The binder covers a mixed patch on EngB, a probable GTP-binding protein from Maricaulis maris. One side is greasy, built from prolines, a valine and a tyrosine. The middle is polar, with serines, asparagines and glycines, and a rim of lysines and an arginine runs along the far side. Everything logged here, structures and outcomes alike, was computed; nothing was measured in an assay.

Target sequence: MGAVALDHLPEPDRLEVAFAGRSNVGKSSLINALTNQKGLARASGEPGRTRELNFFNVEGGDLRIVDLPGYGYAKAPKPVVEKWTRLTKAFLRGRVNLKRVYLLIDSRHGLKDVDLKIMDVFDEAAVSYQVVLTKTDKIKPPAVKRLIGETGEKIARRPAAFPRVIATSSAKQDGVDQLRAEIVALLPDMG

Starting binder, a minibinder of 83 residues: EEDLEKKWKNPDLSKEEGQMDYFAYEILQQFKKAKEKGDLEDMEDIVYDVEQLYNMLPEYPAFKELYDELKKQYEKAKKEQEQ

Predicted complex (target, then binder):
């Protein structure tokens, strides 16, 4: 596990949600949009940190966001996927407090084979995950609607996939309030 | 810089390092498209992702080289917009 090992993880003292996705899916922008709301932006803000993962405490202390590294665009090289998989599995073993992983998919590209392989990791670990389409402002509204449907069909038989696909645009603040409300809804019910 | 782009465009894909070089090339192309559009948000998102990639896989020099180059270009573009 060496330097890649998950040293210095924060104590599992609050609910966590994680964000994952290929490079350039808008992960930084979406996390900023979710946490820049007045109350959220004033949370401790001091991320727990390993070298490989970013942690953001949310205001009120009830929630932590874990930011997983990107695993590539379109076709990630095997070593990137393998390293990401080892890192993610190591994290999952240590995080009994993780409630859901939000898998971010850039609307311009949709699901790719590498995303399906990453979903296999979550399915094998029995970790709930939910697909979030990002950057929907960069494609036309009818295409957003079609992509939601197509994505839903592709994940329908996956055992750990939450069936609802969320469409967001950080630039337009579309769907961000809905995503935030769904995350908050996880807090009162640890189950 | 253009030197990194030439280095990464046609690597030896039979080797792991070459696969990483080509991956860096692909990310550089995404960044250039965002820059051509003046899309500072996409540029910043890419720089953020590359920093995480470098932290995850420090043994491949391409990712630090990519990070340093893209960070420089992003900060220059951000400065030009502020003026």
């Amino acid at each position: 596990m060496g330097a890649v090992a998950l040293d210095h993880l924060p104590e599992p003292d609050r609910l966590e949600v994680a964000f994952a996705g290929r490079s350039n899916v808008g992960k930084s922008s979406l996390i900023n949009a979710l946490t820049n709301q007045k109350g959220l932006a004033r949370a401790s803000g001091e991320p727990g940190r390993t070298r490989e993962l970013n942690f953001f405490n949310v205001e009120g202390g009830d929630l932590r966001i874990v930011d997983l590294p990107g695993y590539g665009y379109a076709k990630a090289p095997k070593p990137v996927v393998e390293k990401w998989t080892r890192l993610t599995k190591a994290f999952l073993r240590g995080r009994v407090n993780l409630k859901r992983v939000y898998l971010l998919i850039d609307s311009r590209h949709g699901l790719k084979d590498v995303d399906l392989k990453i979903m296999d990791v979550f399915d094998e670990a029995a970790v709930s995950y939910q697909v979030v389409l990002t950057k929907t402002d960069k494609i036309k509204p009818p295409a957003v609607k079609r992509l939601i449907g197509e994505t839903g069909e592709k994940i329908a038989r996956r055992p750990a996939a939450f069936p609802r696909v969320i469409a967001t645009s950080s630039a337009k603040q579309d769907g961000v309030d809905q995503l935030r409300a769904e995350i908050v809804a996880l807090l009162p019910d640890m189950g | 810089e253009e030197d990194l782009e030439k280095k990464w465009k046609n690597p030896d894909l039979s080797k792991e390092e070459g696969q990483m070089d080509y991956f860096a090339y692909e990310i550089l192309q995404q960044f250039k498209k965002a820059k051509e559009k003046g899309d500072l948000e996409d540029m910043e998102d890419i720089v953020y992702d590359v920093e995480q990639l470098y932290n995850m896989l420090p043994e491949y020099p391409a990712f630090k080289e990519l990070y340093d180059e893209l960070k420089k270009q992003y900060e220059k573009a951000k400065k030009e917009q502020e003026q």

In the starting model, helix 2 of the binder laid Met20 and Phe23 on the greasy side, around the target's Pro77, Pro79 and Val80. Helix 3 crossed the polar middle, where the binder's Tyr48 and Gln52 reached the target's Asp67. Binder acids Asp39 and Asp42 faced the target's basic rim. Each step below was compared with the baseline, the best design so far.

## Step 1

Logged Leu57→Phe. Predicted affinity for the target: improved. The mutation was carried forward into the baseline.

Residue 57 sits in the loop after helix 3 of the binder. Leu57 had rested on the target's Val80 and Lys83; Phe57 kept both and added Pro79. The larger aromatic side chain probably covered more of this greasy patch.

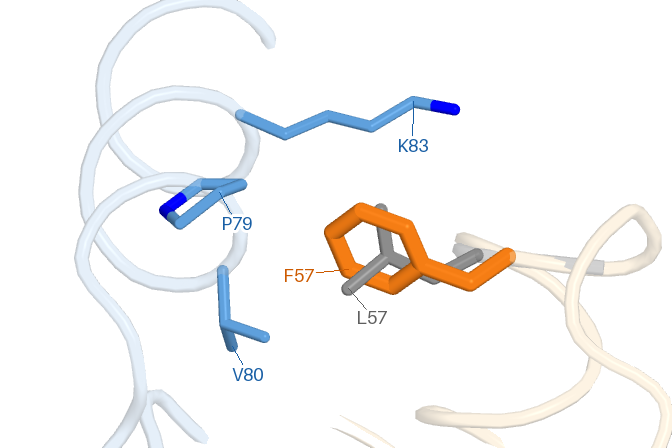
Close-up of Leu57→Phe with the target's Pro79, Val80 and Lys83; the old side chain is gray, the new one orange and the target's residues blue. These views use one predicted model apiece and draw its polar contacts as dashes; the text goes by what most predictions agree on, which may be fewer bonds.

## Step 2

Once Glu51→Asp was made, the binder was predicted to grip the target about as tightly as the baseline did. The baseline stayed as it was.

On helix 3, the binder's Glu51 had made only slight contact with the target's Ser44 and Arg49. The shorter Asp51 reached nothing steadily. So little was there to lose that the near-tie was perhaps unsurprising.

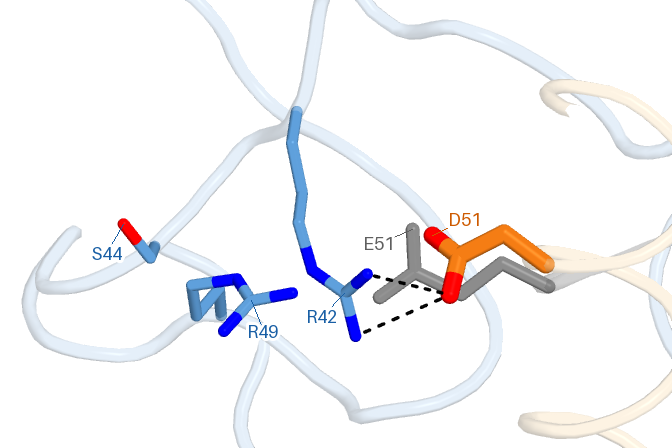
Close-up of Glu51→Asp with the target's Arg42, Ser44 and Arg49.

## Step 3

Taken together, Met20→Leu + Asp49→Glu + Asn55→Gln + Glu59→Asp may well have bound the target less tightly than the baseline, by the model's estimate. None was kept.

On helix 2, the binder's Met20 had touched the target's Pro77, Pro79 and Val80; Leu20 kept only Pro79, though neighboring Gln19 now met that proline too. On helix 3, Glu49 stayed against the target's Ser23 but exchanged a hydrogen bond to the backbone of Asn24 for one to the backbone of Gly70 and a salt bridge with Lys27. Residue 55 made slight contacts either way, and residue 59 made none. The thinner greasy contact at 20 may have contributed, but the four were not separated.

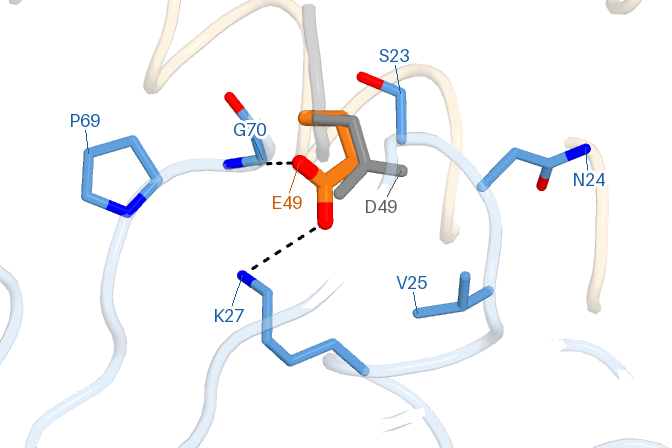
Close-up of Asp49→Glu with the target's Ser23, Asn24, Val25, Lys27, Pro69 and Gly70.

## Step 4

Logged Glu44→Lys + Phe57→Tyr. Predicted affinity for the target: worsened. The baseline kept Glu44 and Phe57.

Residue 44, on helix 3 of the binder, only grazed the target's Asn32 before and after. In the loop, Tyr57 stayed on the target's Val80 and Lys83 and gained a hydrogen bond to the backbone of Val80, but let go of Pro79. The added polar group may have suited this greasy spot poorly, though the pair was tested only as a pair.

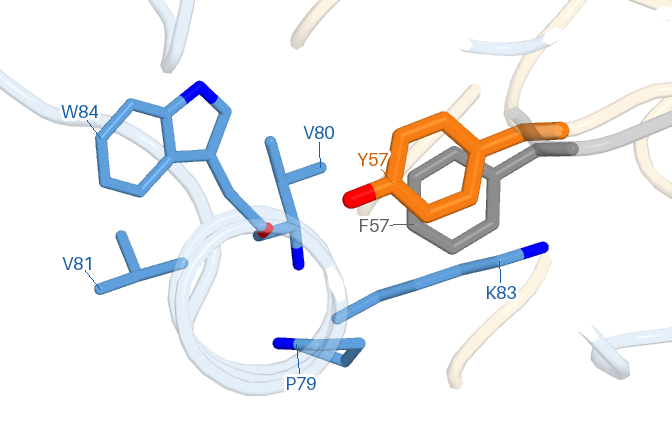
Close-up of Phe57→Tyr with the target's Pro79, Val80, Val81, Lys83 and Trp84.

## Step 5

Once Asp49→Arg + Leu53→Phe was made, the binder was predicted to grip the target more loosely than the baseline did. Both were dropped.

Both residues sit on helix 3 of the binder. Asp49 had touched the target's Ser23 and bonded to the backbone of Asn24; Arg49 came near Lys27, a positive charge beside another, which likely cost something. Phe53 did gain ground, resting on the target's Tyr73 and Val80 where Leu53 had only brushed Val80. Elsewhere, binder residues Asp39 and Asp42 lost salt bridges with the target's Lys138 and Arg108.

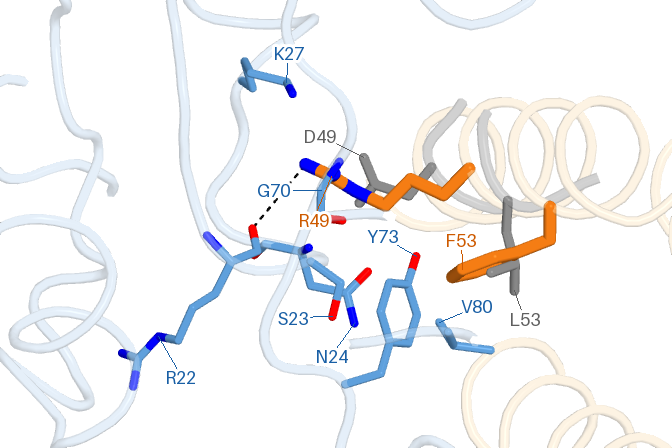
Close-up of Asp49→Arg and Leu53→Phe with the target's Arg22, Ser23, Asn24, Lys27, Gly70, Tyr73 and Val80.

## Step 6

Taken together, Glu26→Gln + Ile27→Leu + Gln52→Lys + Phe57→Leu may well have bound the target far less tightly than the baseline, as modelled. None was kept.

On helix 2, the binder's Ile27 had lain against the target's Tyr73; Leu27 only brushed Ser23. Gln26 lost a faint contact with Lys75. On helix 3, Lys52 stayed on the target's Pro69 but gave up hydrogen bonds to Lys27 and Asp67 for one to Asn54. Leu57, back in the loop, no longer reached Pro79. Loss of greasy cover at 27 and 57 is a plausible part of the large drop, but the shares are unknown.

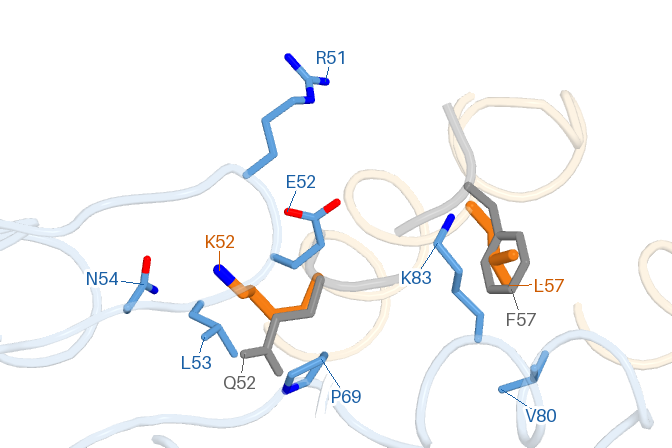
Close-up of Gln52→Lys and Phe57→Leu with the target's Arg51, Glu52, Leu53, Asn54, Pro69, Val80 and Lys83.

## Step 7

Logged Phe23→Ile + Asp49→Gln + Gln52→His + Phe57→Met. Predicted affinity for the target: worsened, and by a large margin. The baseline stood.

The binder's Phe23, on helix 2, had touched the target's Tyr73, Ala76, Pro77 and Val80; Ile23 kept only Tyr73 and Pro77. On helix 3, Gln49 held its old contacts and added Tyr73, while His52 lost its hydrogen bonds to Lys27 and Asp67 and made one to Asn54. In the loop, Met57 let go of Lys83. Two aromatic rings were lost from the greasy side, which may explain part of the fall.

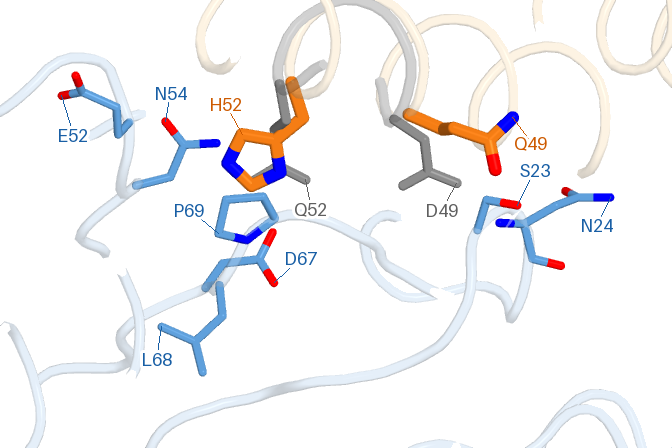
Close-up of Gln52→His and Asp49→Gln with the target's Ser23, Asn24, Glu52, Asn54, Asp67, Leu68 and Pro69.

## Step 8

Once Asp39→Tyr was made, the binder was predicted to grip the target about as tightly as the baseline did. The mutation was not carried forward.

Asp39, in the loop before helix 3 of the binder, had formed a salt bridge with the target's Lys138. Tyr39 only grazed Lys138 and Arg108, and the binder's Asp42 lost its own bridge to Lys138. These charge pairs at the rim probably added little to the prediction.

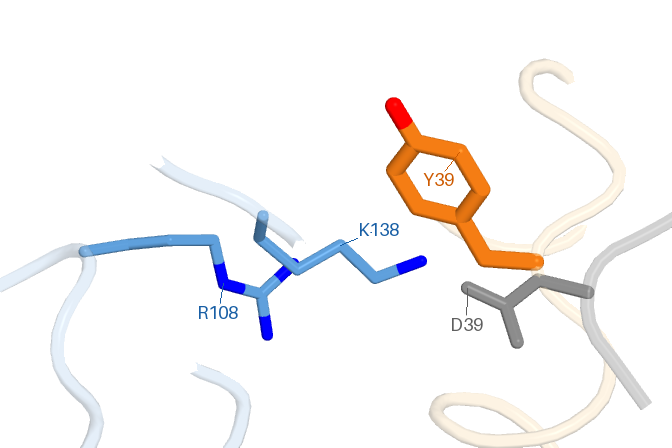
Close-up of Asp39→Tyr with the target's Arg108 and Lys138.

## Step 9

Taken together, Glu16→Arg + Gln30→Ala + Glu41→Asp + Tyr48→Asp may well have bound the target less tightly than the baseline, according to the prediction. None was kept.

On helix 2, Arg16 still rested on the target's Pro79, but Ala30 lost Tyr73. On helix 3, Asp41 lost its hydrogen bond to Ser29. The binder's Tyr48 had covered the target's Ser28 and Asp67 and bonded to Asn54 and Asp67; Asp48 kept only Ser28. An acid facing the target's acidic Asp67 would be a poor match, a likely but unisolated reason.

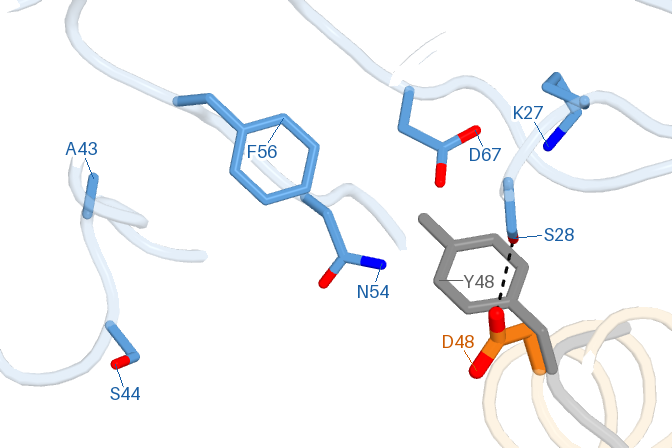
Close-up of Tyr48→Asp with the target's Lys27, Ser28, Ala43, Ser44, Asn54, Phe56 and Asp67.

## Step 10

Logged Glu51→Arg. Predicted affinity for the target: maintained. The baseline kept Glu51.

On helix 3, the binder's residue 51 swapped faint contacts with the target's Ser44 and Arg49 for an equally faint one with Arg42. Binder residues Asp42 and Tyr48 also lost bonds, to the target's Lys138 and Asn54, without a predicted cost. With so little contact at 51, even reversed charge seemed to matter little.

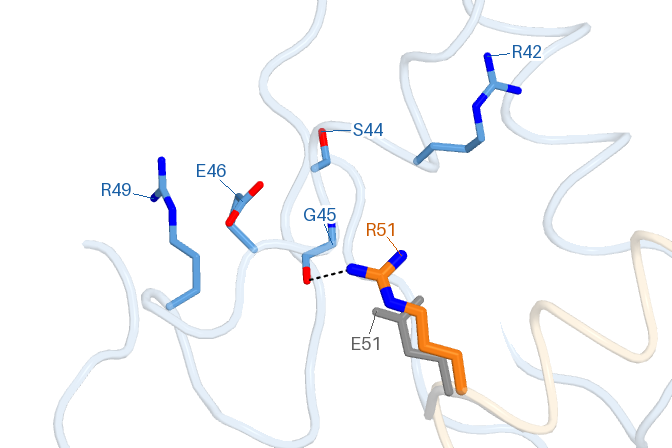
Close-up of Glu51→Arg with the target's Arg42, Ser44, Gly45, Glu46 and Arg49.

## Step 11

Once Glu41→Met + Met56→Phe was made, the binder was predicted to grip the target more loosely than the baseline did. Neither was kept.

Both sit on helix 3 of the binder. Met41 rested on the target's Ser29, Ser170 and Ala171 but gave up the hydrogen bond to Ser29. Phe56 spread over several new residues, including Leu6 and Leu87, yet lost Lys83, including a hydrogen bond from the binder's own backbone. Phe57 also slipped off Pro79. More greasy contact did not rescue the pair, and the contacts don't show which mutation hurt.

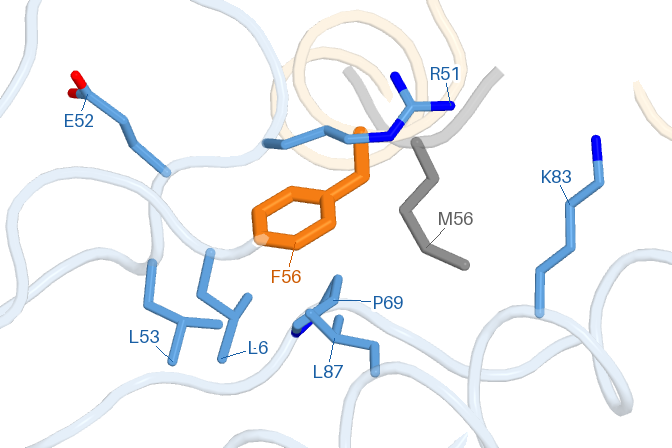
Close-up of Met56→Phe with the target's Leu6, Arg51, Glu52, Leu53, Pro69, Lys83 and Leu87.

## Step 12

Taken together, Ala34→Gln + Asp49→Tyr may well have bound the target more tightly than the baseline, in the model's view. Both entered the baseline.

Residue 34, on helix 2 of the binder, touched nothing before or after. On helix 3, Tyr49 kept the target's Ser23, gave up the hydrogen bond to the backbone of Asn24, and gained Gly70 and Tyr73. An aromatic ring beside the target's Tyr73 is a likely source of the gain, though Gln34 came along with it.

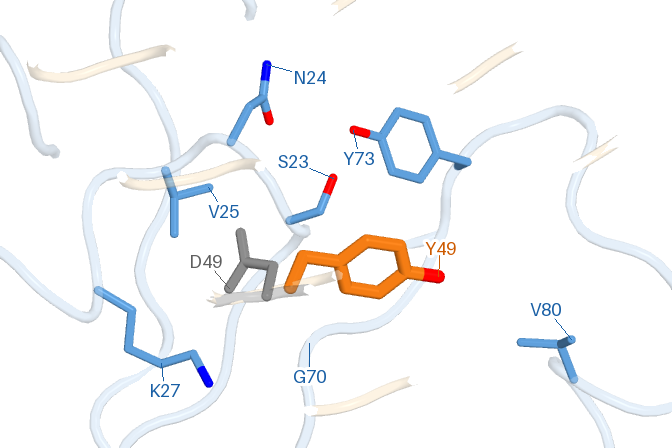
Close-up of Asp49→Tyr with the target's Ser23, Asn24, Val25, Lys27, Gly70, Tyr73 and Val80.

## Step 13

Logged Pro11→Ala + Glu26→Phe + Ile46→Thr + Glu51→Gln. Predicted affinity for the target: improved. All four were carried forward.

On helix 2, the binder's Glu26 had held the target's Lys75 through a salt bridge; Phe26 stayed on Lys75 and added Tyr73 and Ala74. Residues 11 and 46 touched nothing in either form, and Gln51 made only faint contacts. The wider aromatic cover at 26 is the clearest change at the interface, but no variant isolated it.

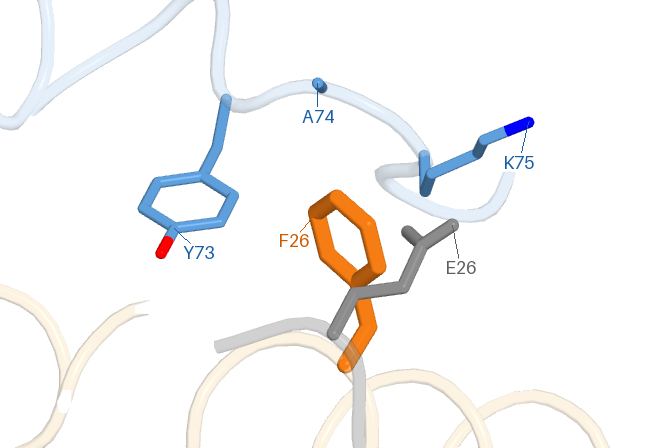
Close-up of Glu26→Phe with the target's Tyr73, Ala74 and Lys75.

## Step 14

Once Met20→Ser + Ile27→His was made, the binder was predicted to grip the target far more loosely than the baseline did. Both were dropped.

Both residues face the target from helix 2. Met20 had covered the target's Pro77, Pro79 and Val80, and Ile27 had lain on Tyr73; Ser20 and His27 touched nothing. Small or polar side chains probably left the greasy side uncovered.

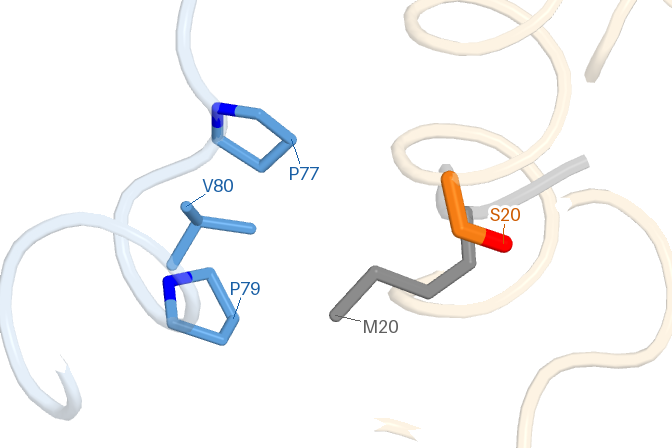
Close-up of Met20→Ser with the target's Pro77, Pro79 and Val80.

## Step 15

Taken together, Ile27→Thr + Glu41→Tyr + Asp42→Glu + Asn55→Tyr may well have bound the target far less tightly than the baseline, as computed. None was kept.

Thr27 still touched the target's Tyr73. On helix 3, Tyr41 lost the hydrogen bond to Ser29 and the contact with Lys135. Glu42 kept its salt bridges with Arg108 and Lys135 but came near the acidic Asp106. Tyr55 still lay on Arg51 without the hydrogen bonds Asn55 had made. Lost polar bonds may account for some of the drop.

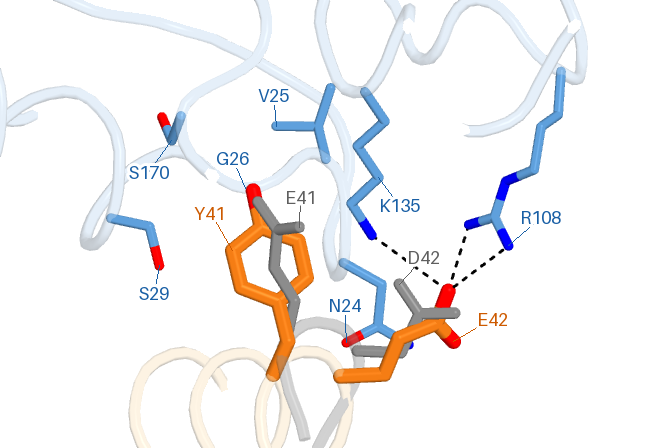
Close-up of Glu41→Tyr and Asp42→Glu with the target's Asn24, Val25, Gly26, Ser29, Arg108, Lys135 and Ser170.

## Step 16

Logged Glu44→Lys + Phe57→Tyr, the pair from step 4 on a newer baseline. Predicted affinity for the target: worsened, this time by a large margin. The baseline stayed put.

The binder's Glu44 now had a hydrogen bond to the target's Ser28, and Lys44 lost it. Tyr57 kept Val80 and Lys83 and bonded to the backbone of Pro79. With more to lose at 44, the larger drop was plausible, but the two remained unseparated.

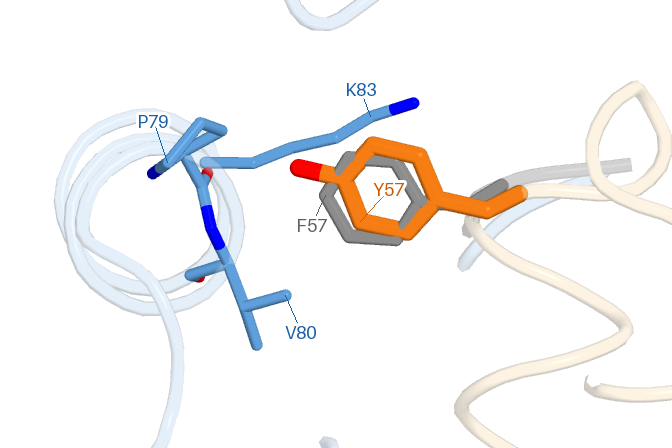
Close-up of Phe57→Tyr with the target's Pro79, Val80 and Lys83.

## Step 17

Once Phe26→Glu + Tyr49→Asp + Gln52→Asn + Ala62→Ser was made, the binder was predicted to grip the target more loosely than the baseline did. None was kept.

Glu26 regained its salt bridge with the target's Lys75 but lost Tyr73 and Ala74. Asp49 gave up its resting place on Gly70 and Tyr73. Asn52 lost Pro69 and its bonds to Asp67 and Gly70. Residue 62, on helix 4, touched nothing either way. Two aromatic rings had gone, a probable but unproven cause.

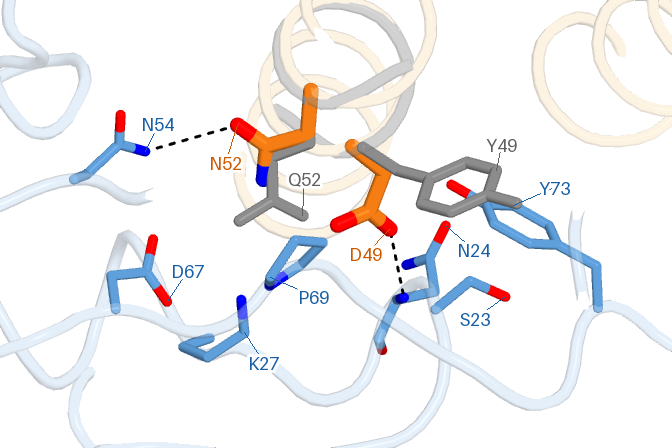
Close-up of Gln52→Asn and Tyr49→Asp with the target's Ser23, Asn24, Lys27, Asn54, Asp67, Pro69 and Tyr73.

## Step 18

Taken together, Glu16→Ser + Asp42→Glu + Tyr49→Phe + Asn55→Lys may well have bound the target less tightly than the baseline, by prediction. None was kept.

Ser16 lost the target's Pro79, and Glu42 kept Arg108 but not Lys135. Phe49 stayed on Ser23 and Tyr73 without Gly70. Lys55 lost the hydrogen bonds with Arg51, where its positive charge would have been unwelcome. That may have hurt, but so may the others.

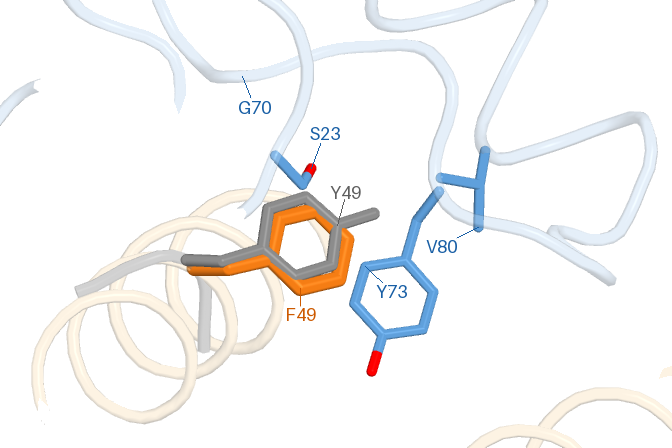
Close-up of Tyr49→Phe with the target's Ser23, Gly70, Tyr73 and Val80.

## The final baseline

The design from step 13 remained the best, with a large predicted gain over the start. It carried Pro11→Ala, Ala34→Gln, Ile46→Thr, Asp49→Tyr, Glu51→Gln, Glu26→Phe and Leu57→Phe.

Final binder: EEDLEKKWKNADLSKEEGQMDYFAYFILQQFKKQKEKGDLEDMEDTVYYVQQLYNMFPEYPAFKELYDELKKQYEKAKKEQEQ

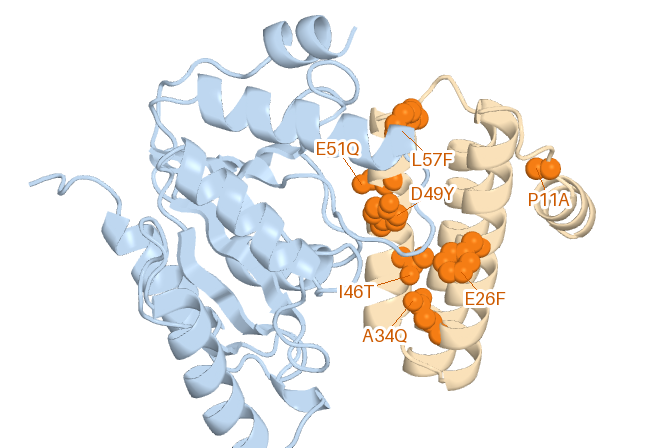
The whole final complex, target pale blue and binder pale orange, with the side chains that differ from the start as orange spheres.

## What this target wants from a binder

The predictions favored a broad greasy face on the binder at 20, 23, 26, 27, 49 and 57, set against the target's Tyr73, Pro77, Pro79 and Val80. Phe57 has the firmest support, since Leu57→Phe was tested alone. Aromatic residues at 26 and 49 arrived in winning combinations, and variants that removed them lost, always in company. Met20 and Ile27 looked best left large and greasy.

Helix 3 seemed to need polar side chains that match their partners: Tyr48 and Gln52 near the target's Asp67, Glu41 and Glu44 near its serines, and Asn55 at Arg51. Acids at 42 and 45 faced the basic rim, but 45 was never varied, and Asp42→Glu appeared only among other changes. Positions 39 and 51 tolerated single changes with little predicted effect.

The predictions advised against small or polar residues on the greasy face, a positive charge at 49 near the target's Lys27, and an acid at 48. Most of these warnings come from grouped mutations, so they are leads to test one at a time.